Designing a minibinder for a Pseudomonas oxidoreductase

The target is a Pseudomonas NAD(P)-dependent oxidoreductase of the SDR family, possibly just one domain of it. Its site combines an exposed strand with neighbouring helices and loops. The 78-residue binder starts with its strand 3 paired to that strand and its helix 2 against a target helix. All structures and binding effects here come from computation, not experiment.

Target sequence: MTSTIAIITGAAQGIGAAIARRFVQEGCFVYVTDVNDVLGRATVTALGDRACYLHLDVRSEEDWQRVTTHVLEAHGRLDVVVNNAGITGFEQGAAQHDPEHA

Starting binder: QPLSEGSIKLLNWLSKNGKFDSVEVEEDEDGNIILVGSRRLILPSGREVPVRAVLVDAHGDPERIADRVAEIVKRALQ

The predicted pose of the binder on its target:
Amino acid sequence: MTSTIAIITGAAQGIGAAIARRFVQEGCFVYVTDVNDVLGRATVTALGDRACYLHLDVRSEEDWQRVTTHVLEAHGRLDVVVNNAGITGFEQGAAQHDPEHA
Amino acid sequence: QPLSEGSIKLLNWLSKNGKFDSVEVEEDEDGNIILVGSRRLILPSGREVPVRAVLVDAHGDPERIADRVAEIVKRALQ
């Protein structure tokens, strides 16, 4: 997955952090995202120069817009989004992005 | 093995709203689920960018789950 740009949610620890580690090993550049900034920054420090930490509450449309804008401005692309945090929040966030629901 | 209530709710929502262009599903005997599909992000400019969206509803050994996610995504990006 060389040159792949990925966002991973809930990535400060546990399964999300393991996914981030494996993606870095595969040659991705990984955005580790979480609400726990201390653990998230520690995880990125351990992953090295192919990872970056961004705060992201998956329930917040504002956070999603800020994070996706940052990634696209930095790389001009976004290839993969891994939603590991909060499946319940995914349903509400998608509805807020759908003009038909508004 | 029946899918979890959360997984059924997600699949019903995806079917009703058409957010994924294609969907590949893996489920194991412990009820862990990995969904991979195509999604379009809409940039502030209005440009649409195709993205592989992955949903992980899994519990257990983080390294084993991470290996499965990586293998599924590698197939999806080919």

Mutations are in the binder, and each trial is compared with the baseline, the best design so far.

1. Q: Should L10A+V54T be avoided? A: Not necessarily; the prediction is neutral. Binder position 10 has no steady contact either way. In strand 3, Thr54 keeps valine's backbone hydrogen bonds to target Val81 and Asn83 and its packing on Val82, plausibly because both side chains have a similar branched shape.

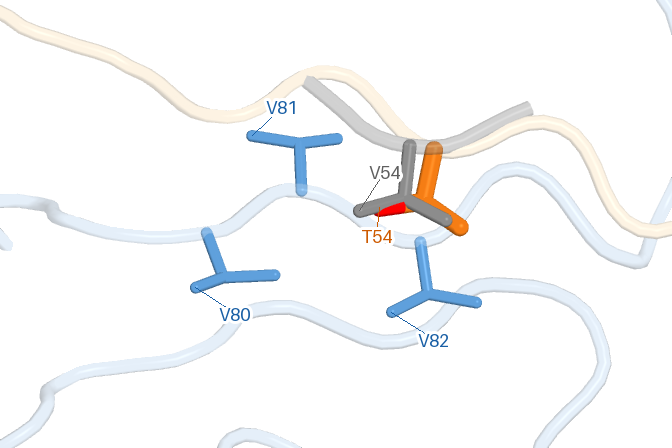
V54T near target Val80, Val81 and Val82, with the old side chain gray, the new one orange and target residues blue. Each close-up shows one of several predicted models, with close polar atoms joined by dashes; the text follows the consensus of the predictions, so the two can differ.

2. Q: Suppose D57E+A66I+A70H were introduced. What would happen to binding? A: It is predicted to weaken greatly. In helix 2, Ile66 adds contact with target Arg22 and His70 with Glu26, while binder Glu57 reaches target Ile87. But the binder shifts, and its Arg52 loses backbone bonds to target Asp79 and Val81. Replacing two small alanines may pry the strands apart.

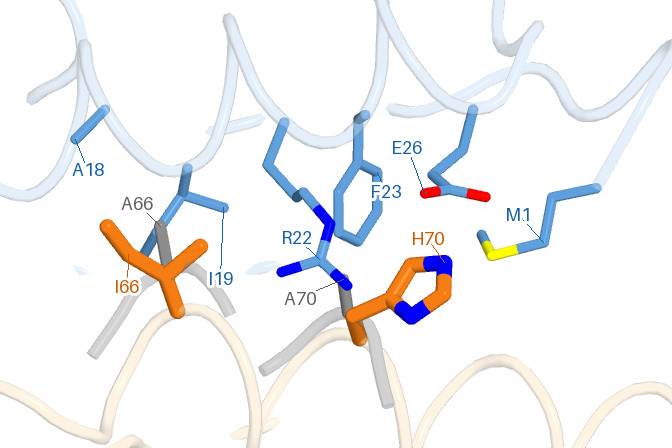
A66I+A70H beside target Ala18, Ile19, Arg22, Phe23 and Glu26.

3. Q: Would K19R+L41V+L43M make the binder better? A: Probably not; modelled binding looks unchanged, though the pose shifts. Binder position 19 loses its salt bridge to target Asp98, suggesting that pair is dispensable. In strand 2, position 41 stays marginal, and the still hydrophobic Met43 takes over leucine's contact with target Leu72.

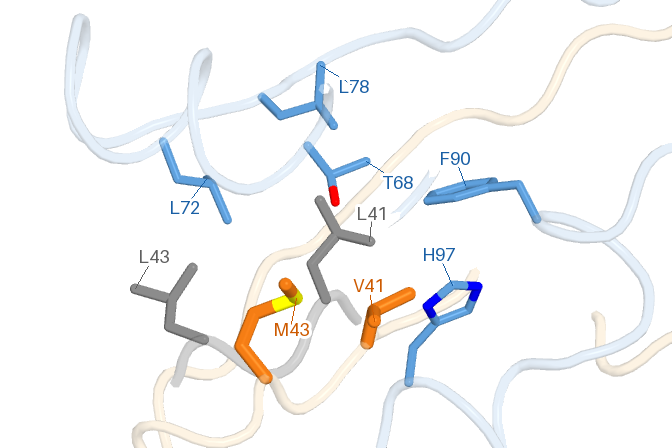
L43M+L41V near target Thr68, Leu72, Leu78 and Phe90.

4. Q: Is L43N+D57N+A70P expected to be affinity-enhancing or affinity-reducing? A: Expected to be strongly reducing. The binder shifts, and its Pro70 keeps alanine's contact with target Phe23 but loses Arg22. Proline lacks a backbone NH and may distort helix 2. The binder's polar Asn43 is also an unlikely match for target Leu72, while its Asn57 only grazes the target.

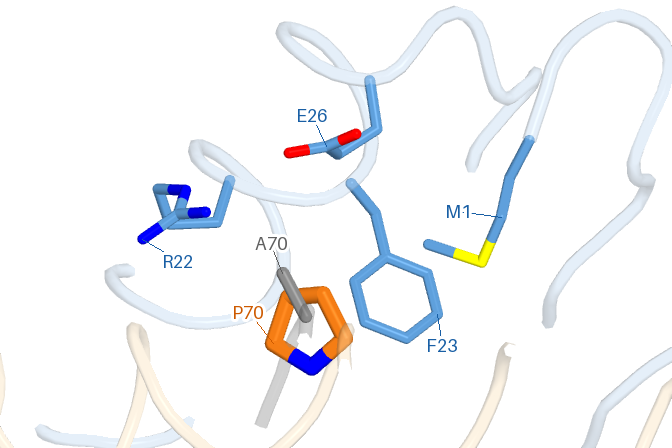
A70P beside target Met1, Arg22, Phe23 and Glu26.

5. Q: Should P50W+A66W+V73L be avoided? A: Yes, predicted binding drops sharply and the binder docks differently. Binder Ala66 sat against target Ala18 and Ile19; Trp66 instead meets Arg22, Phe23, Glu26 and Cys28, suggesting it cannot fit the original spot. Binder Leu73 keeps only target Val80, losing Met1 and Phe23, and binder position 50 remains peripheral.

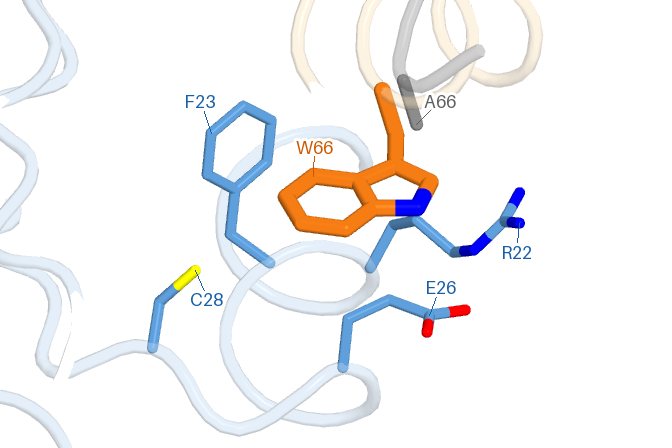
A66W with target Arg22, Phe23, Glu26 and Cys28, the old binder overlaid on the new pose.

6. Q: Suppose V51I+V54E were introduced. What would happen to binding? A: It would probably weaken. Binder Ile51 keeps target Val81 but loses Leu78 and Val80. Binder Glu54 hydrogen-bonds to target Asn83 but gives up valine's backbone pairing and Val82 packing. Neighbouring strand bonds also break as the pose shifts, so a long, charged side chain may not suit this hydrophobic strand.

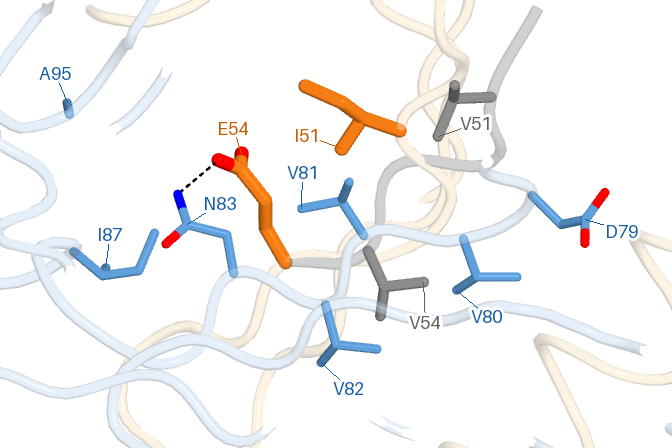
V54E+V51I along target Asp79 to Asn83.

7. Q: Would V69S+K74W make the binder better? A: Probably not; it looks far worse in the prediction. In helix 2, the small, polar Ser69 keeps target Ile19 but loses Phe23. Binder Trp74 trades lysine's salt bridge with target Glu26 and packing on Met1 for contact with Cys28. The pose shifts, and either loss could loosen the helix.

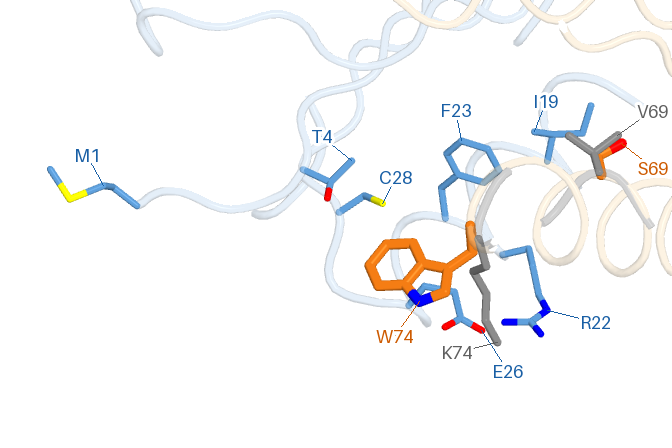
K74W+V69S near target Met1, Ile19, Phe23, Glu26 and Cys28.

8. Q: Is I65V+A70F expected to be affinity-enhancing or affinity-reducing? A: Expected to be neither. Binder Val65 still touches target Ile15, and Phe70 extends alanine's contacts with target Arg22 and Phe23 to Met1 and Glu26. However, binder Lys74 loses its salt bridge to target Glu26, so gains and losses may cancel.

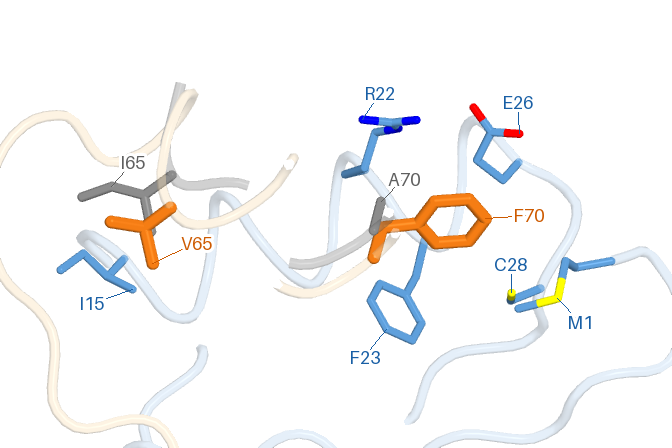
A70F+I65V near target Met1, Ile15, Arg22, Phe23 and Glu26.

9. Q: Should R52K+A70F be avoided? A: No, it boosts predicted binding and becomes the baseline. Binder Lys52 keeps arginine's backbone bonds to target Asp79 and Val81 and adds packing on Val80. Binder Phe70 again spreads its ring across target Met1, Arg22, Phe23 and Glu26, this time leaving the Glu26 salt bridge intact. Either mutation, or both, may be responsible.

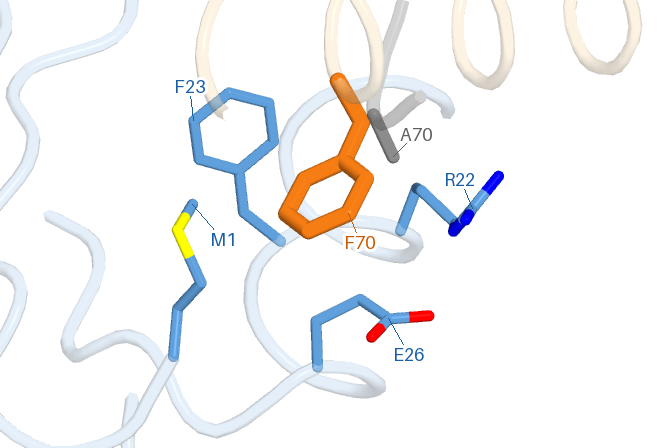
A70F beside target Met1, Arg22, Phe23 and Glu26.

10. Q: Suppose K16R+K52R were introduced. What would happen to binding? A: It would likely weaken. Binder position 16, in helix 1, has no steady contact with either side chain, and Arg52 matches lysine's contacts with target Asp79, Val80 and Val81. The pose shifts, but these contacts do not explain the decline.

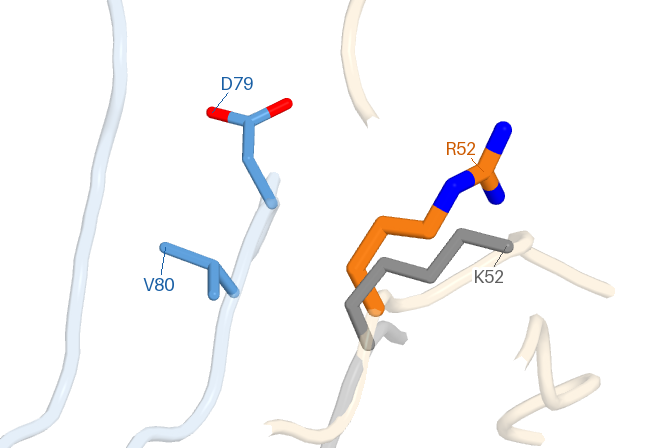
K52R beside target Asp79 and Val80.

11. Q: Would V49M+P62S make the binder better? A: Probably not; predicted binding stays about level. The longer Met49 in strand 3 reaches beyond target Leu72 to Arg77 and Leu78, and Ser62 in helix 2 keeps proline's contact with target Ile15. Extra contact alone is apparently no guarantee of gain.

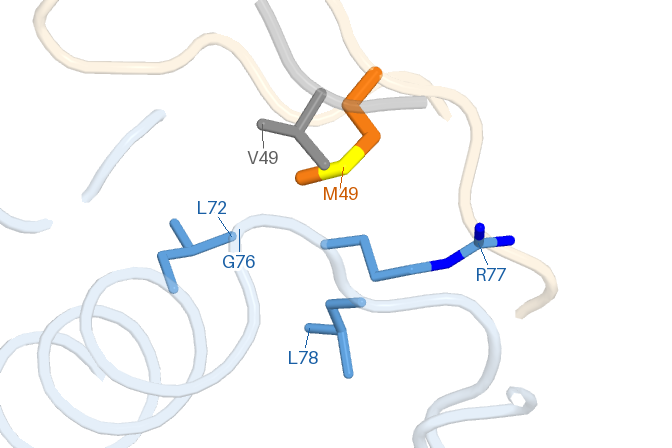
V49M near target Leu72, Gly76, Arg77 and Leu78.

12. Q: Is Q1F+W13M+K16R expected to be affinity-enhancing or affinity-reducing? A: Expected to be neither. Binder positions 1 and 16 make no steady contact before or after. Binder Trp13 only brushes target Glu91 and Asp98 in the baseline, so Met13 probably has little to lose by making no lasting contact.

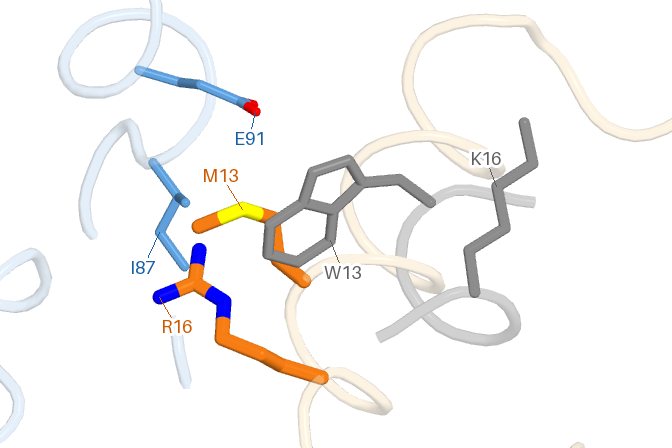
W13M+K16R with target Ile87 and Glu91, the old binder overlaid on the new pose.

13. Q: Should Q1F+W13M+P44K be avoided? A: Not necessarily; it is computed to be neutral. Binder Phe1 and Met13 again find no steady partner, and the loop residue Lys44 skims target Gln65 as proline did. Strand 3 loses some packing on target Val80 and Asn83, with no evident cost.

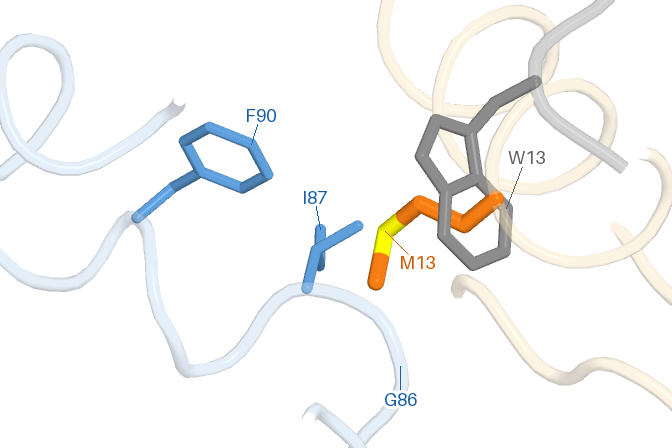
W13M with target Gly86, Ile87 and Phe90, the old binder overlaid on the new pose.

14. Q: Suppose H59S+F70W were introduced. What would happen to binding? A: It is predicted to fall steeply. Binder Ser59 loses histidine's faint loop contact with target Ile15. Binder Trp70 keeps target Arg22, Phe23 and Glu26 but swaps Met1 for Cys28 as the pose shifts. Its double ring may be too large where phenylalanine fits.

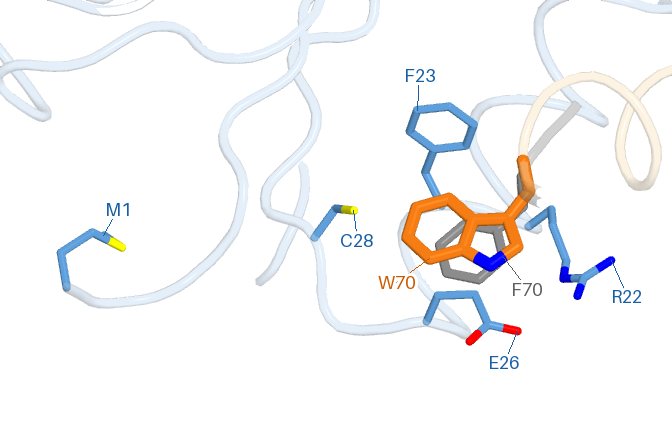
F70W beside target Met1, Arg22, Phe23, Glu26 and Cys28.

15. Q: Would K16Q+L55V make the binder better? A: Probably not; the prediction looks unchanged. Binder Gln16, like lysine, has no steady partner. In strand 3, Val55 packs on target Ile87 where leucine packed on Asn83, seemingly an even trade.

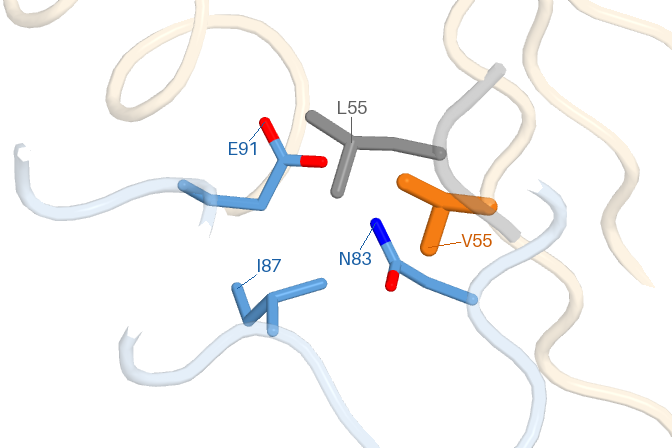
L55V near target Asn83, Ile87 and Glu91.

16. Q: Is Q1F+K16R+R39F expected to be affinity-enhancing or affinity-reducing? A: Expected to be strongly enhancing, and it becomes the baseline. As the pose shifts, the previously unpartnered binder position 16 forms a salt bridge from its arginine to target Glu61. Also in helix 1, Glu5 and Lys9 meet target Arg59, and Ser7 hydrogen-bonds to target Asn83. Binder positions 1 and 39 make no steady contact before or after. Q1F+K16R brought no gain alongside W13M, so Phe39 may act indirectly, or Trp13 may be needed; no mutation can be credited alone.

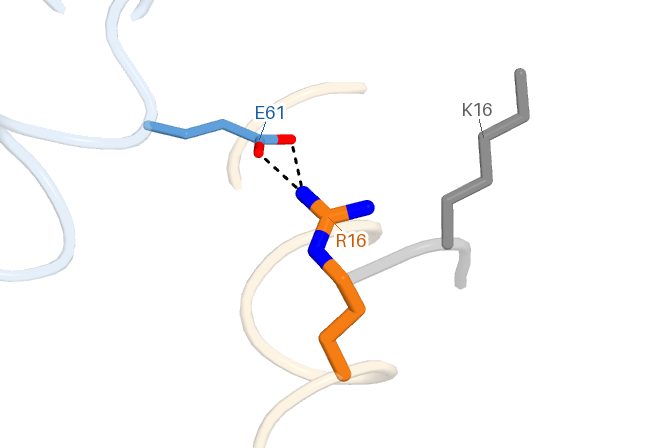
K16R with target Glu61, the old binder overlaid on the new pose.

The overall best design carries Q1F+K16R+R39F+R52K+A70F and is predicted to bind far better than the start, with a confidently modelled interface.

Final binder: FPLSEGSIKLLNWLSRNGKFDSVEVEEDEDGNIILVGSFRLILPSGREVPVKAVLVDAHGDPERIADRVFEIVKRALQ

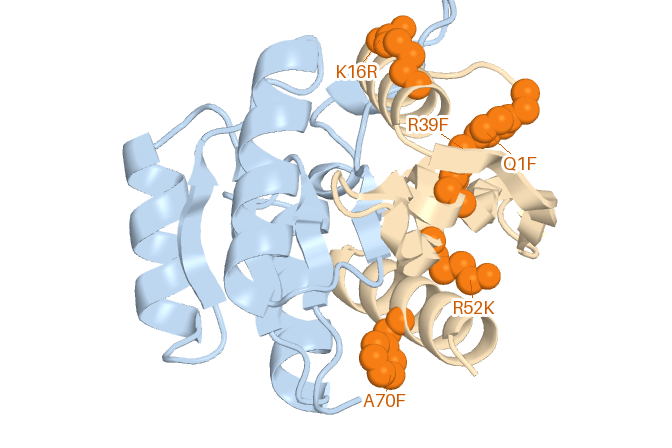
The final complex, target pale blue and binder pale orange, with side chains that differ from the start as orange spheres.

The predictions favor three contact regions, though mutations always came in groups, so single-position preferences are inferences. First, binder strand 3 pairs through positions 52, 54 and 56 with target Asp79, Val81 and Asn83. Lysine is favored at 52, and a compact, branched valine or threonine at 54.

Second, binder helix 2 covers target Ile15, Ala18, Ile19 and Phe23, best with a small Ala66, hydrophobic Val69 and Val73, and Phe70. Its acidic Glu63, Asp67 and Glu71 complement target Arg21 and Arg22.

Third, in the best model, binder helix 1 places hydrophobic Leu10 and Trp13 on target Trp64, and positive Arg16 against target Glu61.

The predictions disfavor combinations that put glutamate at binder position 54, bulk at 66, serine at 69, histidine, proline or tryptophan at 70, or tryptophan at 74. Above all, they argue against gaining contacts at the expense of the strand pairing or the seating of helix 2.